# Reshaping a nanobody against a Thiodictyon SH3b domain-containing protein

The starting design was a 126-residue nanobody lying across the strands and loops of an SH3b domain-containing protein from Thiodictyon. All structures and binding effects here are model predictions, and experiments might show otherwise.

Target sequence: MKAIIMASLLVLTASAATYAGDDVCFGRVTGISDRYNPAKGSGFLALRAGPTPSATQLGELFQGDRVVVLKRRGGWLNIIADNQQQGWVSSKYISSSCK

Starting nanobody: DVQLVESGGGLVQAGGSLRLSCAASGFTVSKYLMYWGRQAPGKGREWVSGITARRGNTAYASSVKGRFTISRDNAKNTLYLQMNNLKPEDTALYYCVKLDVYSSEDSDEVIVYYYWGQGTQVTVSS

Predicted starting complex, target first:
């Protein structure tokens, strides 16, 4: 059986994006030092463009910040911060109620 | 079509209570992450409280925890915010949000769409 919307074009060689809302949950930044020192890379959790430590840093999150957890990729979580900025963070520093 | 209609706002004295409603149509509330946001005059939008799809796990901003309670009534397809012990700082336009999330197994891209209602005004006098 083919999906009528996408299958009629026969361009479905890669997986199409599908609804993923059932896996969305809340989390909070934990385990981050209260002492902010960006020169030493401490006191914040980096928000990154991709699920690797080498990806471009888009922003900073801080101890206690709330996040919406959208997806997991290995040791990384795609999240939305309170300011609606979206990106990847290390899962090590997120306490969550996911499943 | 997705529609969100907020109601229940108004003028209330400090220490008072209000219950906001968000009547949803075009989708089933329990299948999506829903949340309340608010925007005070001259300030940015603030996330207030949310509830997850299906299981209904809840979360609250620290400024409202212990005073506000989010809930939903799946039979009425409606999201609620019970607001107790209101303070002048709670004065804002309150709106509900439906969050749509799409992803695939072979991409790092996660696509999010937001749907907002018009909002309902809450004014807390001292």
């Amino acid at each position: 059986m083919k999906a009528i919307i996408m299958a009629s074009l026969l361009v479905l060689t890669a997986s199409a994006a599908t609804y993923a809302g059932d896996d969305v949950c809340f989390g909070r930044v934990t385990g981050i030092s209260d002492r902010y020192n960006p020169a030493k890379g401490s006191g914040f959790l980096a928000l990154r463009a991709g699920p690797t430590p080498s990806a471009t840093q888009l922003g900073e999150l801080f101890q206690g910040d709330r996040v919406v957890v959208l997806k997991r990729r290995g040791g990384w979580l795609n999240i939305i911060a309170d300011n609606q900025q979206q990106g990847w963070v290390s899962s090590k520093y997120i306490s969550s109620s996911c499943k | 079509d997705v529609q969100l209609v907020e109601s229940g706002g108004g003028l209330v004295q400090a220490g008072g209570s209000l219950r906001l409603s968000c009547a949803a149509s075009g989708f089933t509330v329990s299948k999506y992450l829903m949340y309340w946001g608010r925007q005070a005059p001259g300030k940015g939008r603030e996330w207030v409280s949310g509830i997850t799809a299906r299981r209904g796990n809840t979360a609250y901003a620290s400024s409202v925890k212990g005073r506000f309670t989010i809930s939903r009534d799946n039979a009425k397809n409606t999201l609620y915010l019970q607001m107790n012990n209101l303070k002048p700082e709670d004065t804002a336009l309150y709106y509900c949000v439906k969050l749509d999330v799409y992803s695939s197994e072979d991409s790092d891209e996660v696509i999010v769409y937001y749907y907002w209602g018009q909002g309902t005004q809450v004014t807390v006098s001292s």

Residues are numbered sequentially along each chain, without an antibody numbering scheme.

The binder's long CDR3 loop made most of the contacts. Its backbone at Val101 and Ser103 paired with that of target Ala20 and Thr18, while Tyr102 lay against target Thr18 and Tyr19. Further along, Asp108 formed a salt bridge with target Arg73, and Val110 and Val112 covered target Leu70. Outside CDR3, Leu33, Trp47, Thr52 and Ala59 surrounded target Phe26, and Arg54 paired with target Asp22.

## Mutant 1

Engineered into the starting design, Leu33 to Val, Tyr35 to Met and Asp106 to Ser tightened predicted binding. The shorter Val33 kept its contact with target Val24 but no longer reached Phe26. Met35 grazed target Phe26 and Val68, whereas the tyrosine had grazed Gln84, and Ser106 made no lasting contact. Flexible methionine may suit that greasy patch, but no single replacement could be credited. This mutant became the current lead.

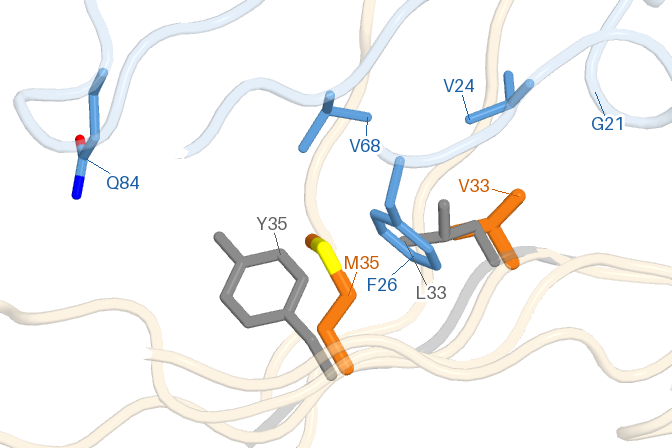
Leu33 to Val and Tyr35 to Met near target Val24, Phe26, Val68 and Gln84, with old side chains gray, new ones orange and target residues blue. Dashes in these pictures mark polar contacts in a single prediction; a bond that most other predictions lack is treated as absent in the text.

## Mutant 2

After Val33 to Leu and Tyr102 to Asp, predicted affinity was far lower than the current lead's. Leu33 regained target Phe26, but Asp102 only brushed Thr18, where tyrosine had covered the target from Ala17 to Tyr19. The binder shifted, and Val101 lost its backbone bond to target Ala20. A small, charged group probably could not replace the ring's broad surface.

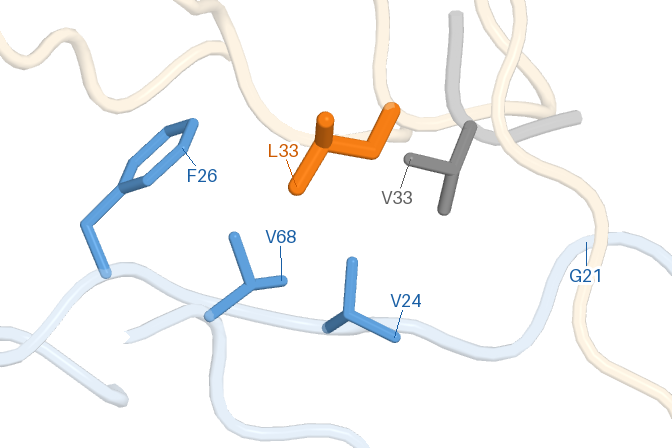
Val33 to Leu beside target Val24 and Phe26.

## Mutant 3

The variant with Ile51 to Val, Leu99 to Tyr and Ser103 to Asp was expected to bind much more weakly than the current lead. The contacts did not explain this well. Position 51 stayed peripheral, Tyr99 settled against target Val68 and Ile80, and Asp103 added a salt bridge to target Lys71. However, Ser104 lost its backbone hydrogen bond to that lysine.

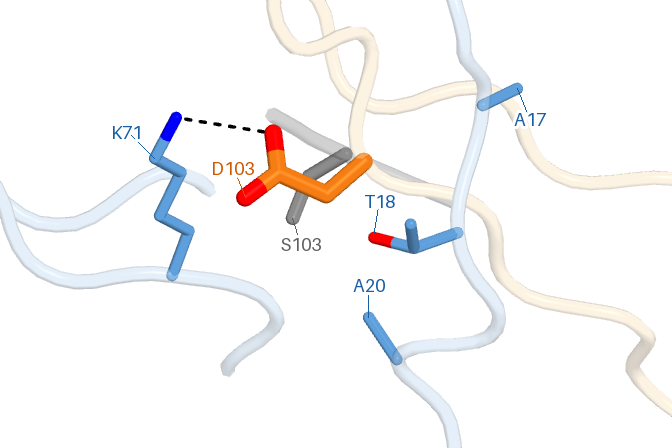
Ser103 to Asp near target Thr18, Ala20 and Lys71.

## Mutant 4

Adding Tyr32 to Ser, Thr52 to Phe and Asp108 to Gln made modelled binding much weaker. Ser32 hardly reached target Tyr19, while Phe52 extended its position's contact from target Phe26 to Cys25. Neutral Gln108 still met target Pro51 but gave up the Trp88 contact and the Arg73 salt bridge. Losing that charge pair plausibly contributed.

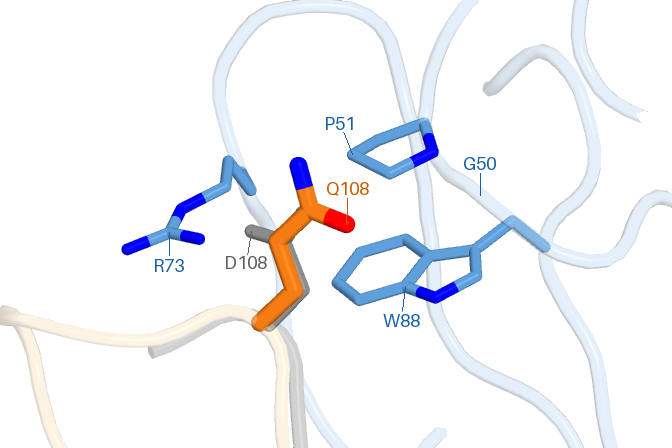
Asp108 to Gln among target Pro51, Arg73 and Trp88.

## Mutant 5

Built into the current lead, Val101 to Pro, Tyr102 to Asp and Asp108 to Glu greatly loosened predicted binding. No reliable binding arrangement emerged, so new contacts could not be read. Proline lacks an amide hydrogen and may have disrupted the backbone pairing with target Ala20, just as the neighboring ring was removed.

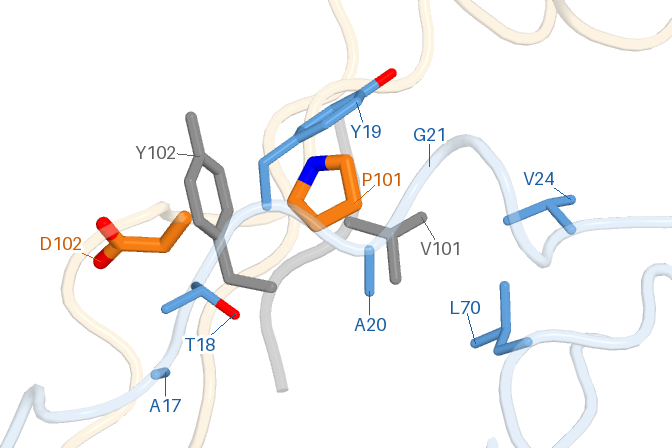
Val101 to Pro and Tyr102 to Asp, overlaid on the current lead's pose near target Thr18, Tyr19, Ala20 and Val24.

## Mutant 6

After Tyr32 to Leu, Tyr102 to Phe and Ser103 to Gly, computed affinity was far lower. Leu32 and Phe102 both still met target Tyr19, but Phe102 no longer covered Ala17 and Thr18. Gly103 kept its backbone pairing with target Thr18 while losing contact with Lys71. The missing tyrosine hydroxyl or glycine's flexibility could have been responsible.

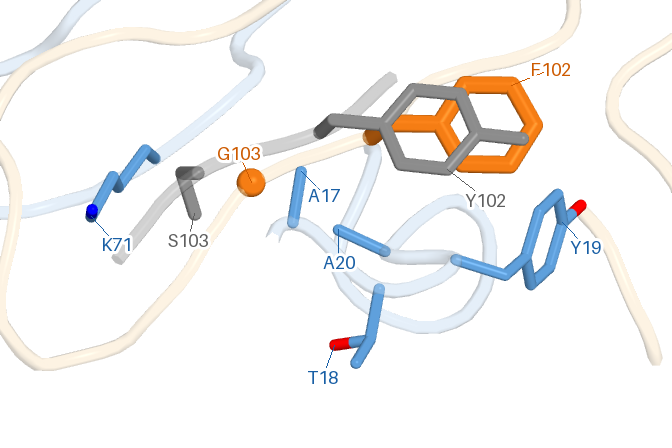
Tyr102 to Phe and Ser103 to Gly near target Ala17, Thr18, Tyr19 and Lys71.

## Mutant 7

The variant with Asp100 to Pro and Ser107 to Gly was predicted to bind far more weakly, and it could not be placed reliably on the target. Asp100 had made no persistent contact, while Ser107 had formed backbone hydrogen bonds with target Lys71 and Arg73. Stiffening one point of CDR3 and freeing another may have upset its shape.

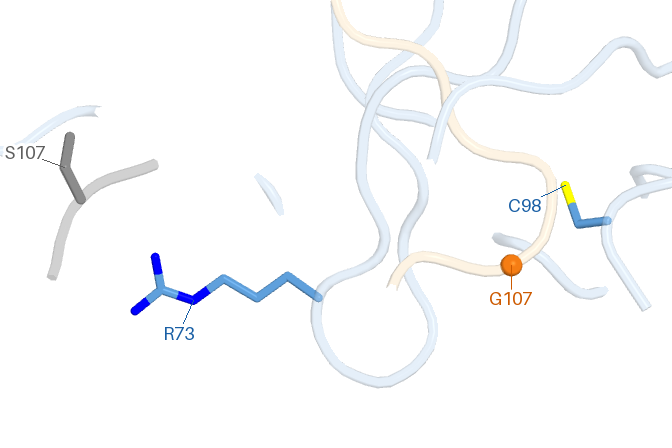
Ser107 to Gly, overlaid on the current lead's pose near target Arg73 and Cys98.

## Mutant 8

Adding Ser103 to Pro and Ser107 to His weakened predicted binding. Pro103 lost the backbone pairing with target Thr18, as its missing amide hydrogen might suggest. His107 kept the bond to target Lys71 but not Arg73. The binder moved, and Ser104 also let go of target Lys71.

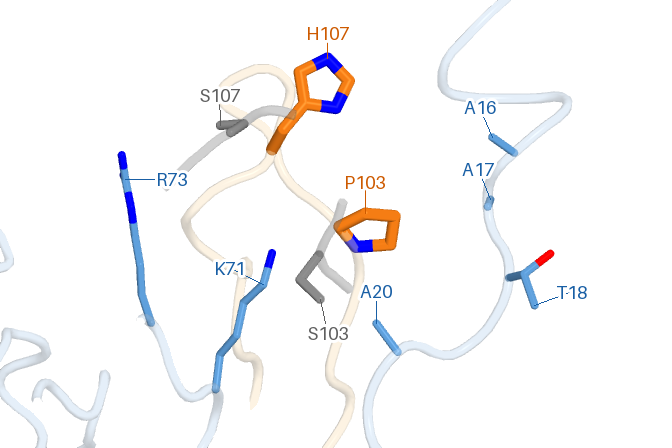
Ser103 to Pro and Ser107 to His near target Thr18, Lys71 and Arg73.

## Mutant 9

Engineered into the current lead, Ser104 to Asp and Ser106 to Asp roughly preserved predicted binding. Asp104 retained the backbone bond to target Lys71, and Asp106 merely skimmed target Arg73. Neither formed a salt bridge, which may explain why the extra charge brought no gain. The serines were kept.

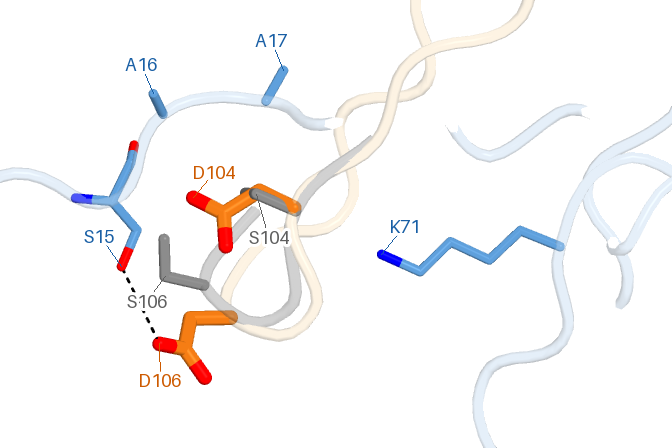
Ser104 to Asp and Ser106 to Asp near target Ser15, Ala16 and Lys71.

## Mutant 10

After Tyr102 to Asp and Asp108 to Phe, modelled affinity was far lower. Phe108 lay against target Pro51, Arg73 and Trp88 but could not form the salt bridge. Asp102 held no stable contact, the binder shifted, and Val101 came away from target Ala20. Two likely anchors had gone together.

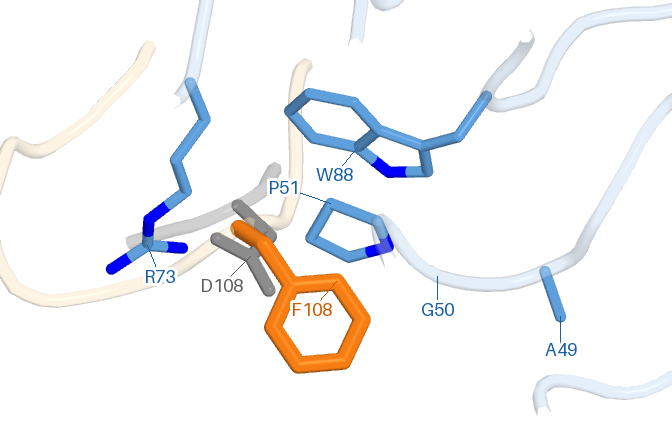
Asp108 to Phe among target Pro51, Arg73 and Trp88.

## Mutant 11

The variant with Tyr32 to Asn and Ala59 to Asn was expected to bind more strongly than the current lead. Asn59 kept alanine's contact with target Phe26 and added a hydrogen bond to Arg66, for which an amide is well suited. Binder Trp47 traded its packing on those residues for target Asp82 and Gln84, and gained a backbone bond to Arg66.

Asn32 only grazed target Tyr19, so the old ring's packing appeared dispensable. The Asn59 bond was a plausible source of the gain, though it was not tested alone. This mutant became the current lead.

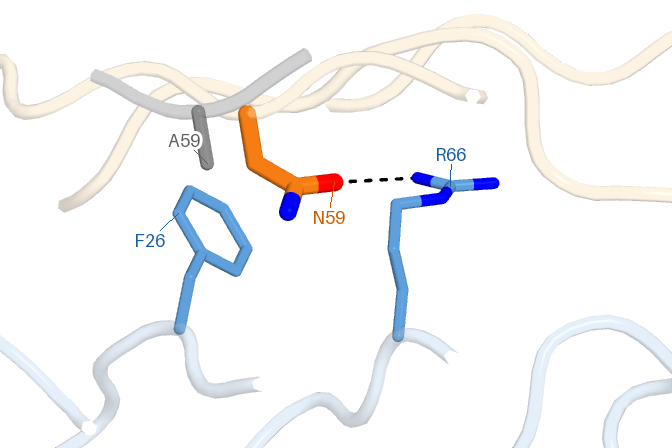
Ala59 to Asn beside target Phe26 and Arg66.

## Mutant 12

Adding Ser103 to Asp, Val110 to Leu and Tyr114 to Met made computed binding weaker. Leu110 matched valine's contacts with target Leu70, Lys71 and Asn78, and Met114 leaned on target Ile80. As in mutant 3, Asp103 paired with target Lys71 while Ser104 lost its bond there, suggesting that the salt bridge came at a cost.

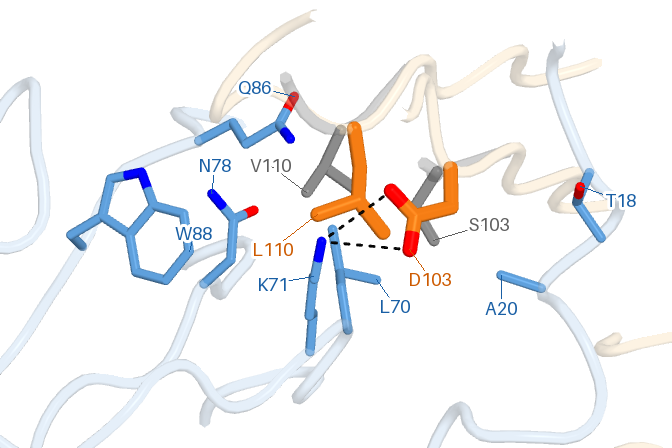
Val110 to Leu and Ser103 to Asp near target Thr18, Leu70, Lys71 and Asn78.

## Mutant 13

Built into the current lead, Asn59 to Trp, Tyr102 to Leu and Asp108 to Ile greatly loosened predicted binding. Trp59 and Ile108 touched target Arg66 and Arg73, respectively, but without the hydrogen bond and salt bridge. Leu102 held target Tyr19 but not Thr18. Hydrophobic contact seemed a poor substitute for polar partners at these arginines.

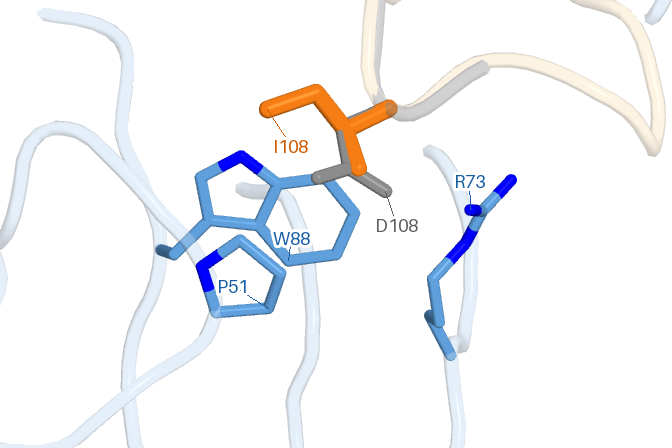
Asp108 to Ile beside target Pro51, Arg73 and Trp88.

## Mutant 14

After Asn59 to Gly and Tyr114 to Val, predicted affinity was lower. Gly59 lost the hydrogen bond to target Arg66 and scarcely reached Phe26. Val114 gave up tyrosine's light touch on target Ile80 and Gln84. Position 59 lost more contact and was the likelier cause.

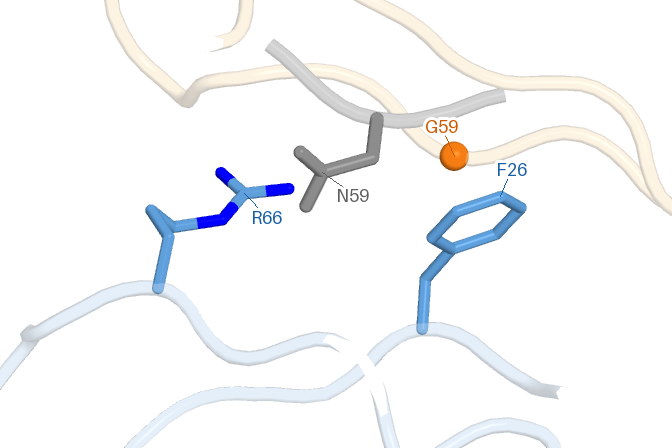
Asn59 to Gly beside target Phe26 and Arg66.

## Mutant 15

The variant with Ile51 to Trp, Tyr102 to Gln and Tyr114 to Trp was expected to bind much more weakly. Trp51 remained marginal, and Trp114 gained packing against target Ile80 and Gln84. Gln102 kept target Tyr19 but lost Thr18, while Val101 stopped packing against target Ala20. Tyrosine again seemed to help seat this stretch of CDR3.

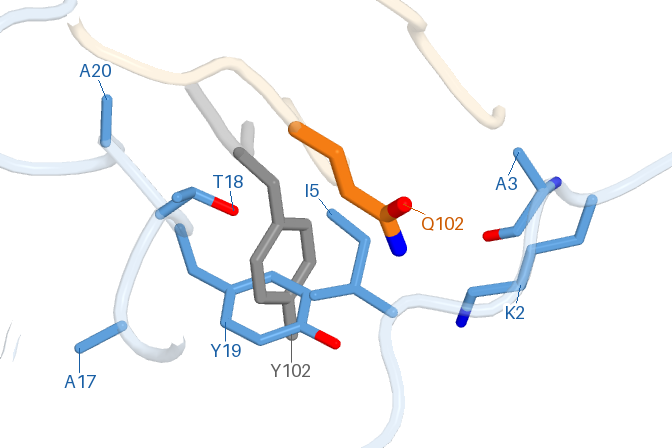
Tyr102 to Gln near target Ala17, Thr18, Tyr19 and Ala20.

## Mutant 16

Adding Asn59 to Ala, Val101 to Ile and Asp108 to Glu weakened modelled binding. Ala59 lost the bond to target Arg66, and Ile101 kept its backbone pairing but exchanged target Leu70 for Gly21. Glu108 retained the negative charge yet missed target Arg73, suggesting that side-chain length mattered too.

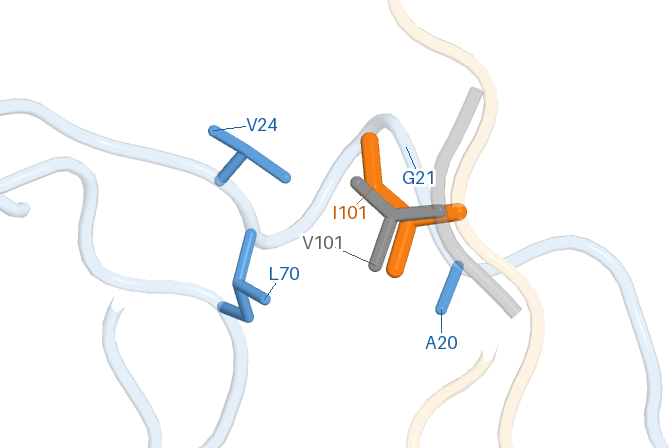
Val101 to Ile among target Ala20, Gly21, Val24 and Leu70.

## What the predictions favor

The best design overall was mutant 11, which had a confidently modelled interface and stronger predicted binding than the start. It carried Tyr32 to Asn, Leu33 to Val, Tyr35 to Met, Ala59 to Asn and Asp106 to Ser.

Final nanobody: DVQLVESGGGLVQAGGSLRLSCAASGFTVSKNVMMWGRQAPGKGREWVSGITARRGNTNYASSVKGRFTISRDNAKNTLYLQMNNLKPEDTALYYCVKLDVYSSESSDEVIVYYYWGQGTQVTVSS

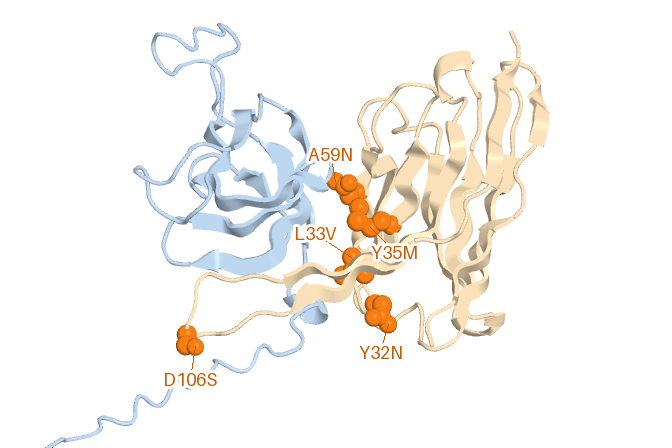
The final complex, with the target pale blue, the binder pale orange and side chains that differ from the start as orange spheres.

Replacements always came in groups, so preferences at single positions remain inferences. The predictions favored a CDR3 whose backbone paired with target Thr18 and Ala20, with valine at 101, tyrosine at 102 and serine at 103. Every mutant lacking Tyr102 fared far worse. The target's arginines appeared to want short polar partners: binder Asp108 for Arg73 and Asn59 for Arg66. Modest hydrophobic side chains at binder positions 33, 35, 110 and 112 suited target Val24, Val68, Leu70 and Ile80, while Arg54, never varied, paired with target Asp22.

Binder positions 32, 104 and 106 allowed some variation. The predictions argued against proline or glycine in the contacting stretch of CDR3, aspartate at 103, and extra bulk bought at the expense of an existing hydrogen bond or salt bridge.